The target is the protein component of ribonuclease P from Rippkaea orientalis.

Target sequence: MGLPKLNRLKSPREFQAVYQRGQRYQSDRLVLRVLWITDKTSNPAPTQFGIAISQKVSKKAVVRNRLKRQIKGAIRVLLPFIAPGAKIVISVRGNVSECQYEHFLRELKKLLIKAKIIYGHTREYFL

Starting binder sequence: DFEEVLREFARAESPRQKRAVLERARELERLAREEGREEAARHLRGMVLNVEALLEEEEREAAQ

Modelled complex:
């Protein structure tokens, strides 16, 4: 159910860097912050994801953990299509209490395409 | 090409099918680098790394 270790942001320092320097993309339910790690002299590292769901979204841990699992599932489906070299933090916005996995998958794919993390012609392969 | 490999992976259902697509992706990555197609090679490298990691994670989950 979880993300591969290779694809996880792990430290508060990494989250902070993405918050401070990443470009922001948003949809009705999702916010992405994308920080490209430019290193033209070496192979780019696999793209890493972190999921941060504020208590303002829900004070109930069971709800926040459900949302994290749904977003992780969407990321796993998309991983084969994801370009390397970025650090990404995903959070939620708006009323997500009734959102289902399919809503998150659709919106996440759209944002990742806009951010050029996913090649723009791949949307038809997994819907 | 890269788009075809992505379609094959999306259709693959078994770990064996996914590993077969992975081998094709590795070959296409090598070819893209030889042809100087750096953007395609970067995406194929990412696919190879991510799919390897996914297959390892799926094997771990299946053992539970």
């Amino acid at each position: 159910m979880g993300l591969p270790k290779l694809n996880r942001l792990k430290s508060p320092r990494e989250f902070q860097a993405v918050y401070q320097r990443g470009q922001r993309y948003q949809s009705d339910r999702l916010v992405l912050r994308v920080l490209w790690i430019t290193d033209k002299t070496s192979n780019p590292a696999p793209t890493q994801f972190g999921i941060a769901i504020s208590q303002k979204v829900s004070k109930k841990a069971v709800v926040r953990n459900r949302l994290k699992r749904q977003i992780k599932g969407a990321i796993r489906v998309l991983l084969p299509f994801i370009a390397p070299g970025a650090k990404i933090v995903i959070s939620v916005r708006g009323n997500v209490s009734e959102c289902q996995y399919e809503h998150f998958l659709r919106e996440l794919k759209k944002l990742l395409i806009k951010a050029k993390i996913i090649y723009g012609h791949t949307r038809e392969y997994f819907l | 090409d890269f788009e075809e490999v992505l379609r094959e992976f999306a259709r693959a259902e078994s770990p064996r099918q996914k590993r077969a697509v992975l081998e094709r992706a590795r070959e296409l990555e090598r070819l893209a680098r030889e042809e100087g197609r750096e953007e395609a090679a970067r995406h194929l490298r990412g696919m190879v790394l991510n799919v390897e990691a996914l297959l390892e994670e799926e094997e771990r989950e299946a053992a539970q």

Nothing here is measured in a laboratory, and both the structures and the effect of each change come from computational prediction.

Step 1 makes the change H43->R in the binder's third helix, where the histidine rests against target A83. Predicted affinity rises, and the variant becomes the best design so far. The arginine lies against target Y119 instead, probably because its longer side chain can reach the aromatic ring.

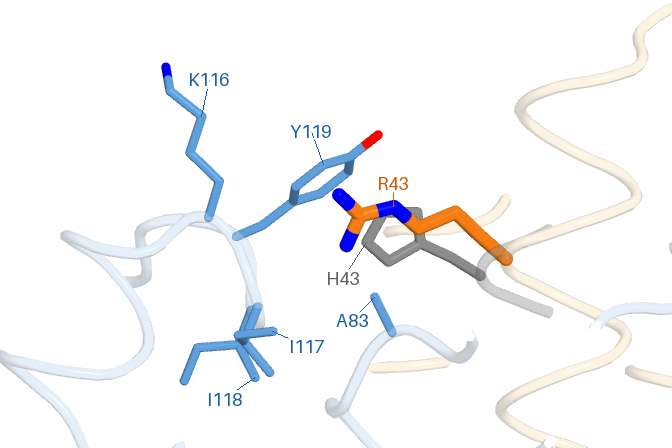
H43->R beside target A83, K116, I117 and Y119, with the old side chain gray, the new one orange and target residues blue. These views use one predicted model apiece and draw its polar contacts as dashes; some don't hold up in repeat predictions, and the text doesn't count them.

Step 2 combines R43->K, L54->Y, E57->L and E61->D, all in the third helix. R43 contacts target Y119, L54 sits among target P4, R76, L79 and P80, and E61 forms a salt bridge with target R76, while E57 only grazes the surface. Predicted affinity falls sharply, and the changes are dropped. The model finds no reliable placement for the binder. Crowding by tyrosine or a shortened reach to target R76 could each contribute.

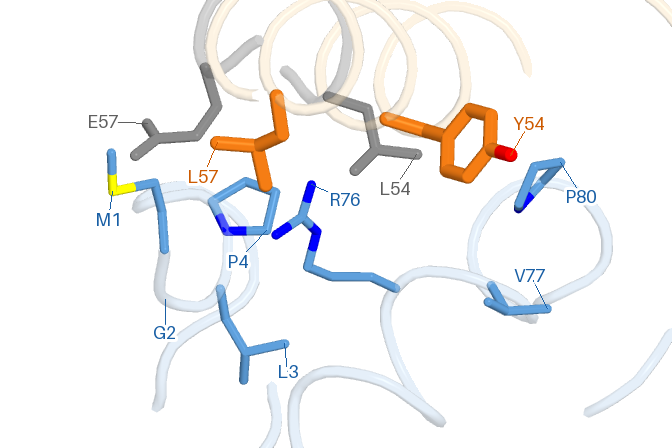
L54->Y and E57->L near target G2, P4, R76 and P80.

Step 3 pairs R26->E in the second helix with L54->F. R26 has no lasting contact with the target, whereas L54 touches four of its residues. This variant is expected to be a much weaker binder and is set aside. Its bound arrangement is uncertain. Position 54 is the likelier cause, since a rigid ring may not fit where a branched leucine does, although the charge reversal could also matter.

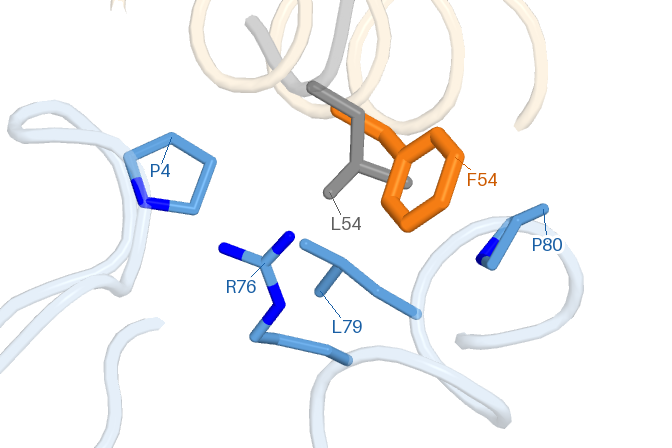
L54->F among target P4, R76, L79 and P80.

Step 4 introduces R7->Y, R33->P, L54->F and E58->L. Beforehand, R7 brushes target Y125, R33 hydrogen-bonds to target S42, L54 occupies its site beside target P80, and E58 just reaches target R76. The result is a far poorer predicted binder, so none of these is kept. No dependable complex emerges. Besides the ring at position 54, a proline could distort the second helix and cannot make the arginine's hydrogen bonds.

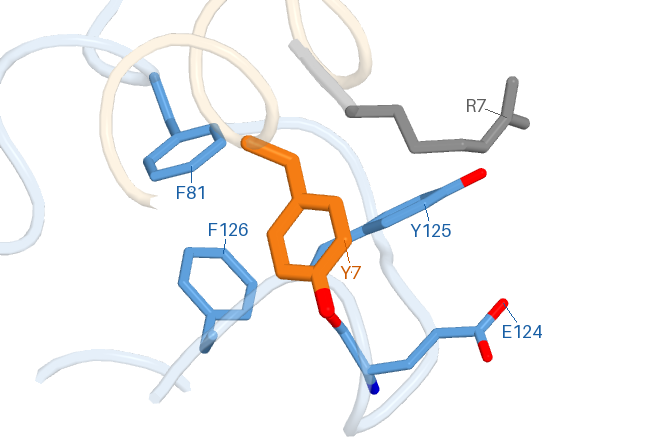
R7->Y near target F81, E124, Y125 and F126, with the variant laid onto the earlier design's pose.

Step 5 turns to the first helix with L6->Y and F9->M. Binder L6 lies against target F81, and F9 against target P80. Predicted affinity increases greatly, and both changes enter the best design so far. The new residues keep the same partners. Elsewhere, binder R42 gains a hydrogen bond to the backbone of target P84, and R33 loses one to target S42. Flexible methionine or the larger tyrosine may seat the helix better, but their contributions cannot be separated.

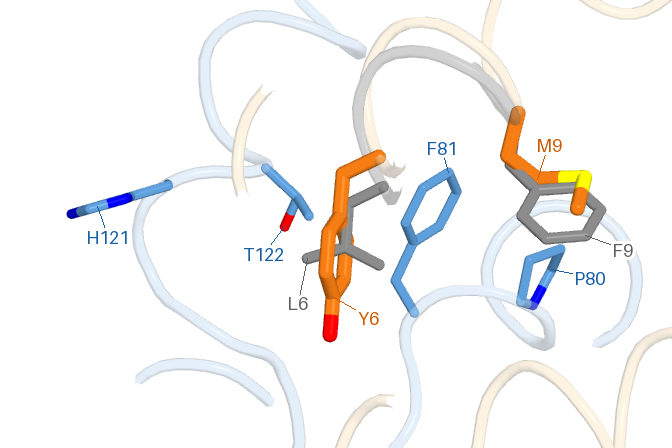
L6->Y and F9->M beside target P80, F81, H121 and T122.

Step 6 is Q17->E, at a second-helix position with no persistent target contact. Predicted affinity is essentially unchanged, and glutamine stays. The glutamate also makes no steady contact, which probably explains why the added charge matters so little.

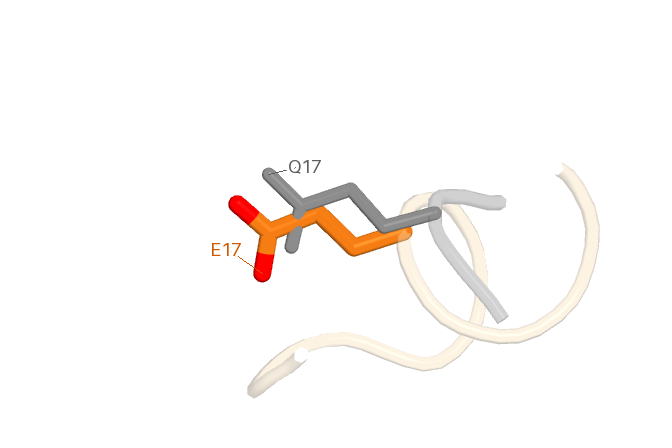
Q17->E, with no target residue close enough to be drawn.

Step 7 applies Y6->K, R42->I, R45->S and M47->V. Y6 rests on target F81, and R42 both contacts target P84 and hydrogen-bonds to its backbone. R45 and M47 lightly touch target N43 and P80, respectively. The variant is predicted to bind much worse and is discarded. K6 contacts target F81 and Y125 and bonds to the backbone of target Y119, while I42 lies against target S42 and P44. S45 makes no steady contact, and V47 remains marginal. Losing the arginine's backbone bond is one plausible cost among the four changes.

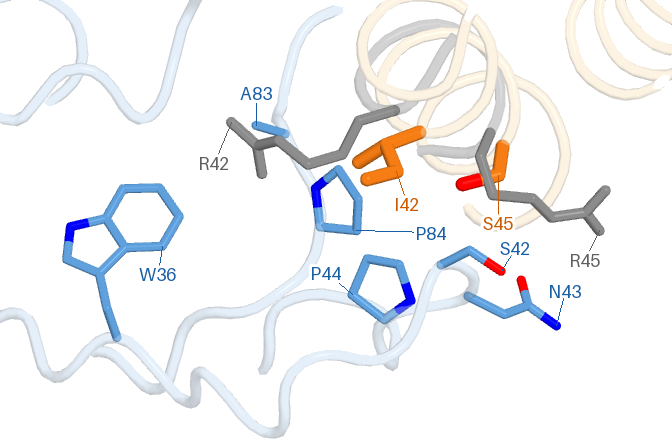
R42->I and R45->S near target S42, N43, P44 and P84.

Step 8 makes R42->E and A53->H in the third helix. R42 holds the backbone of target P84, and A53 sits against target P4. Predicted affinity decreases, leaving the best design so far as it is. E42 touches target P44, and H53 touches target P4 and L6. Binder M47 now meets target P80, and E58 pairs with target R76. These gains may fail to compensate because glutamate cannot donate the lost hydrogen bond, or because histidine is bulky for an alanine site.

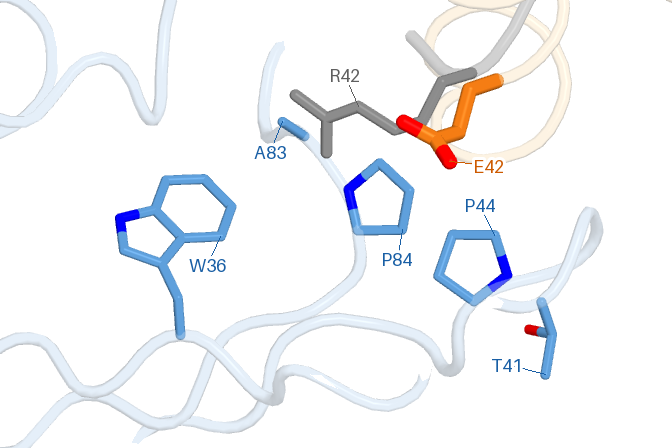
R42->E near target W36, T41, P44, A83 and P84.

Step 9 brings together E3->K, R42->F, N50->D and E58->K. E3 hydrogen-bonds to target H121, R42 bonds to the backbone of target P84, and E58 skims target R76. N50 bonds to target N7 and to the backbone of target L79 and I82. A large fall in predicted affinity follows, and the set is rejected. The binder cannot be placed with confidence. Aspartate lacks the amide that lets asparagine donate to backbone carbonyls, a possible cause, though three other changes accompany it.

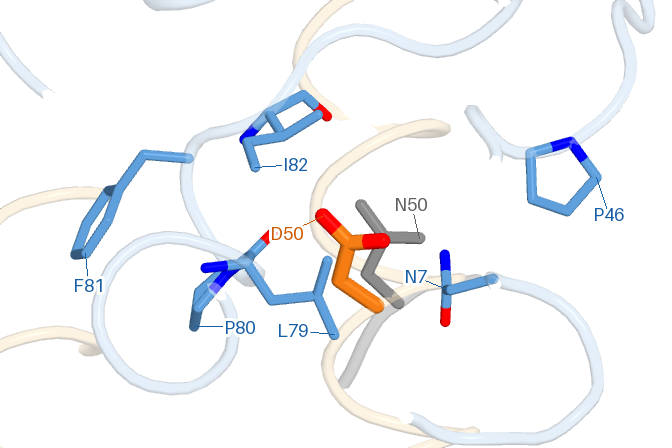
N50->D among target N7, P46, L79 and I82, with the variant laid onto the earlier design's pose.

Step 10 tests L49->Q, where the third-helix leucine leans on target P46. The variant is expected to bind about as well, and leucine is retained. Glutamine preserves that contact and adds a hydrogen bond to target N43. Binder R45 also bonds to target N43, and Y6 reaches target Y125. The site seems to accept a polar residue of similar size, and the extra bonds may simply replace bonds to water.

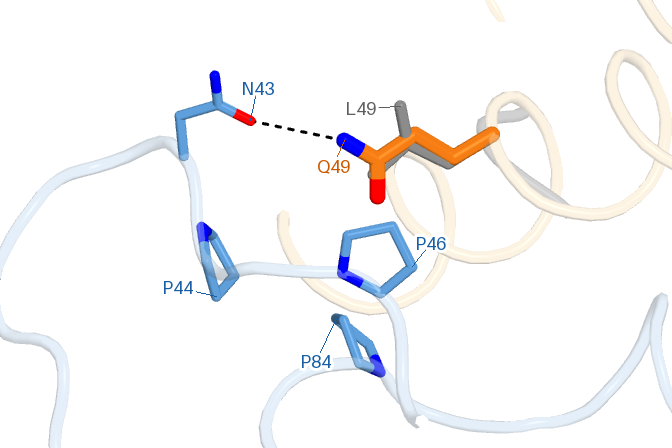
L49->Q beside target N43, P44, P46 and P84.

Step 11 combines Y6->L, R43->H, V48->I and L49->Q. Y6 contacts target F81, and L49 contacts target P46. R43 lies on target Y119 and, in this design, bonds to the backbone of target K116 and I117, while V48 has no steady partner. Predicted affinity barely moves, so nothing is carried forward. Binder L6 touches target F81, T122 and Y125, H43 touches target A83 and Y119, Q49 keeps target P46, and I48 stays clear. Wider nonpolar contact, including binder F2 on target Y119, may offset the backbone bonds lost at positions 42 and 43.

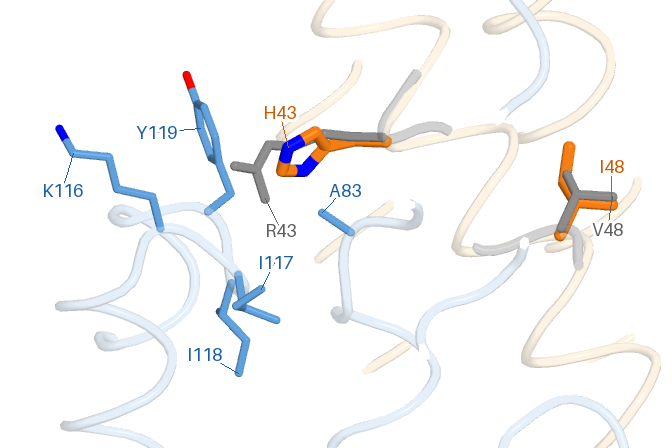
R43->H and V48->I with target A83, K116, I117 and Y119.

Step 12 shortens a third-helix side chain that rests on target P4, with E57->D. There is no appreciable shift in predicted affinity, and the change is not adopted. D57 forms a salt bridge with target R76, while binder E61 loses its own. One ion pair apparently substitutes for the other.

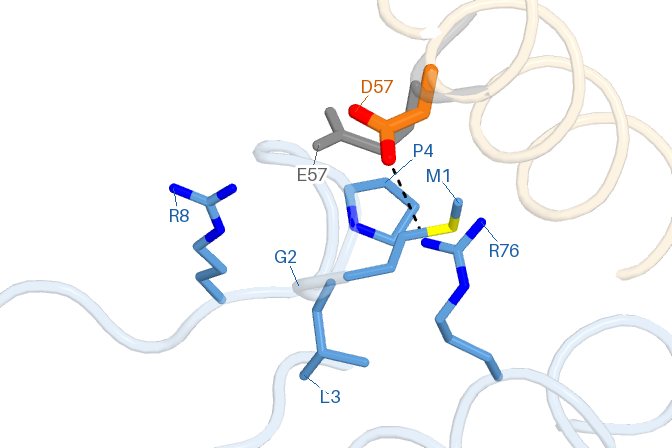
E57->D near target G2, P4, R8 and R76.

Step 13 makes R7->I, R33->M, N50->R and L54->Y. R7 has no stable contact, and R33 bonds to the backbone of target S42. N50 links target N7, L79 and I82, and L54 nestles beside target L79 and P80. This is a much poorer predicted binder, and it goes no further. The modelled complex is too uncertain to assign contacts. Enlarging two closely surrounded residues a helical turn apart may keep the third helix from settling on the target.

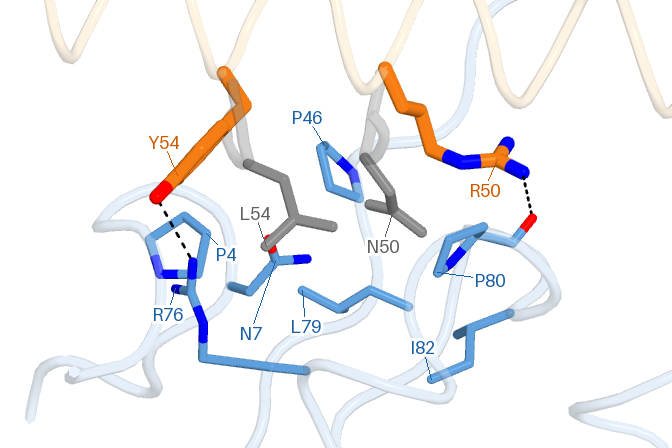
N50->R and L54->Y among target P4, N7, R76, L79, P80 and I82.

Step 14 introduces E3->Q, Y6->L, R7->K and E57->V. E3 hydrogen-bonds to target H121, Y6 contacts target F81, R7 lacks a steady partner, and E57 touches target P4. The variant is expected to be a stronger binder and becomes the best design so far. Q3 lies against target H121, binder F2 and L6 against target Y119, K7 against target Y125, and V57 against target P4. Binder R42 trades the backbone of target P84 for that of target D39 and T41. Better first-helix packing or a nonpolar partner for the proline may help, but no single change can be credited.

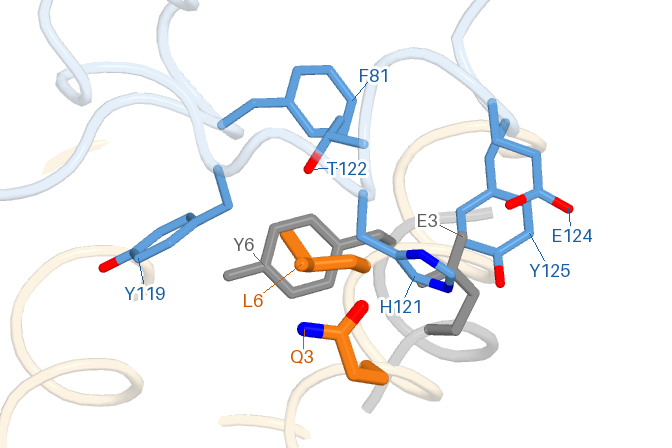
Y6->L and E3->Q near target F81, Y119, H121 and Y125.

Step 15 is A53->E, where the alanine fits against target P4 and L6. Predicted affinity decreases steeply, so alanine stays. Glutamate touches the same residues, but binder Q3 loses target H121, and R42 loses its bonds to target D39 and T41. A larger, charged side chain probably suits this nonpolar patch poorly and shifts the binder. Limited room would also fit the result with histidine in step 8.

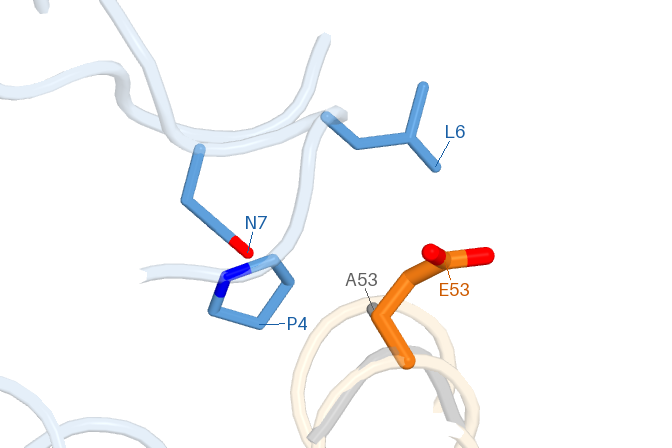
A53->E beside target P4, L6 and N7.

Step 16 applies K7->R, R43->H, L49->A and L54->W. K7, R43 and L49 contact target Y125, Y119 and P46, respectively, and L54 contacts target R76, L79 and P80. The combination is predicted to bind far worse and is abandoned. R7 and H43 keep their partners, with R7 adding a hydrogen bond, but A49 hardly reaches the target and W54 retains only target R76. Binder R42 loses its backbone bonds. New polar links from binder R45 to target N43 and from E58 to target R76 seem unable to replace the lost packing.

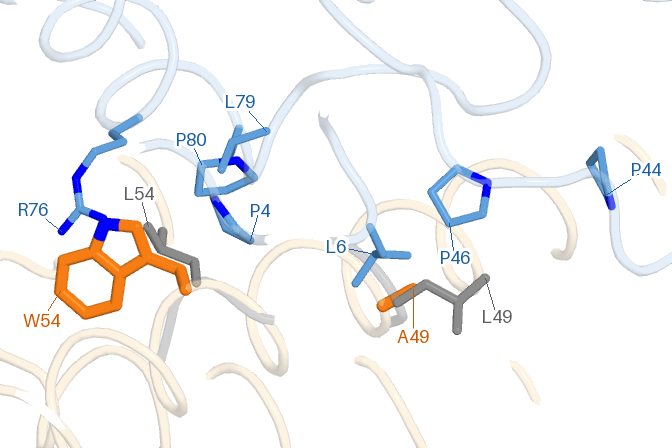
L54->W and L49->A near target P46, R76, L79 and P80.

Step 17 combines R26->E, L49->R, A53->S and L54->H. R26 has no regular contact, while the other three cover target P46, P4, L6, R76, L79 and P80. Predicted affinity falls a long way, and the best design so far stands. The model gives no trustworthy binding arrangement. Making three nonpolar residues polar probably spoils this face of the third helix, although their individual effects are unresolved.

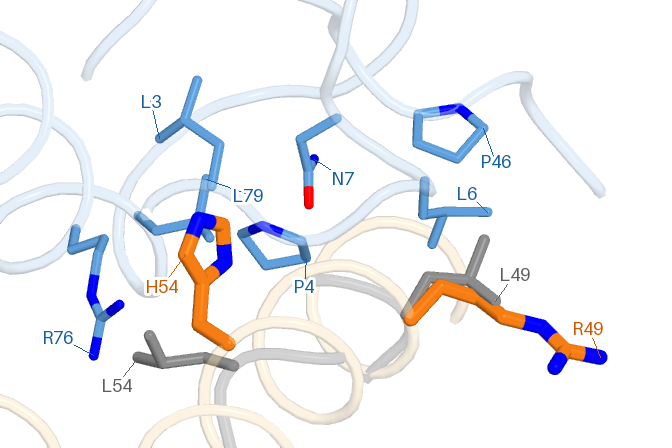
L54->H and L49->R near target P4, L6, P46, R76 and L79, with the variant laid onto the earlier design's pose.

Step 18 makes L54->F alone, replacing the leucine that contacts target R76, L79 and P80. The variant is expected to be a far weaker binder, and leucine remains. Phenylalanine keeps only target R76, and binder R42 loses its bond to target T41. Since both residues are hydrophobic, shape is the likely problem. This fits the large losses in every variant with phenylalanine, tyrosine, tryptophan or histidine here.

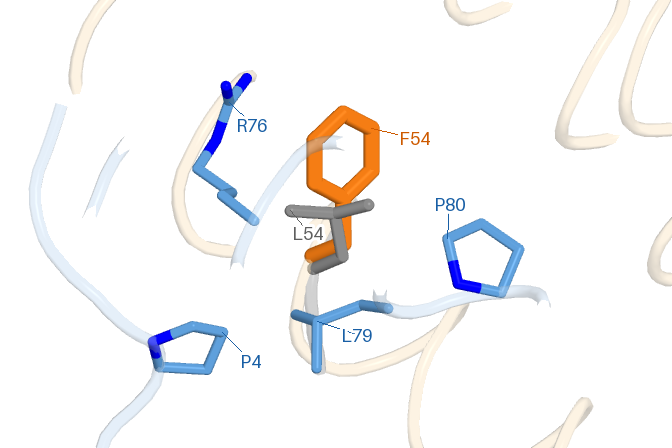
L54->F against target P4, R76, L79 and P80.

The best design overall comes from step 14. It differs from the start by E3->Q, R7->K, F9->M, H43->R and E57->V, with position 6 back to leucine. It is predicted to bind far better than the starting design, and its interface is modelled with confidence.

Final binder sequence: DFQEVLKEMARAESPRQKRAVLERARELERLAREEGREEAARRLRGMVLNVEALLEVEEREAAQ

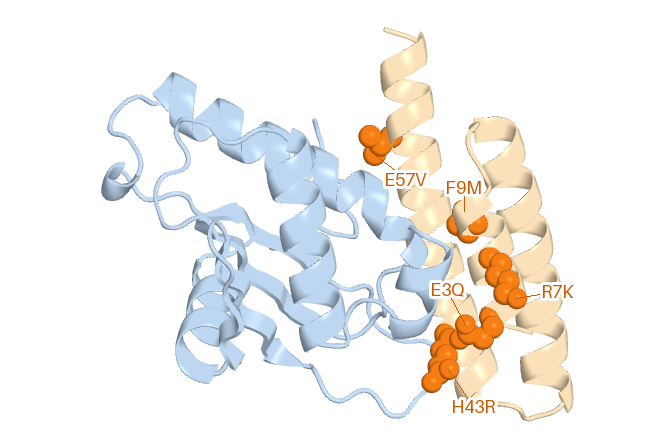
The whole final complex, with the target pale blue, the binder pale orange and side chains that differ from the start as orange spheres.

For this target, the predictions favor a closely fitting third helix. Binder position 54 prefers leucine against target R76, L79 and P80, and position 53 prefers a small nonpolar residue against target P4 and L6. Rings at 54 and glutamate at 53 are the clearest things to avoid. Asparagine at 50 and arginine at 42 supply hydrogen bonds to the target backbone and appear worth keeping, although they are replaced only alongside other changes.

The predictions also favor arginine at binder position 43 beside target Y119, and they are consistent with keeping an acidic residue within reach of target R76. On the first helix, the best design places M9 and A10 against target F81, F2 and L6 against target Y119, and K7 against target Y125. Binder position 49 accepts leucine or glutamine, and position 57 accommodates glutamate, aspartate or valine. Additional polar contacts alone do not reliably raise predicted affinity, so the packing around target P4, L79 and P80 should be preserved first.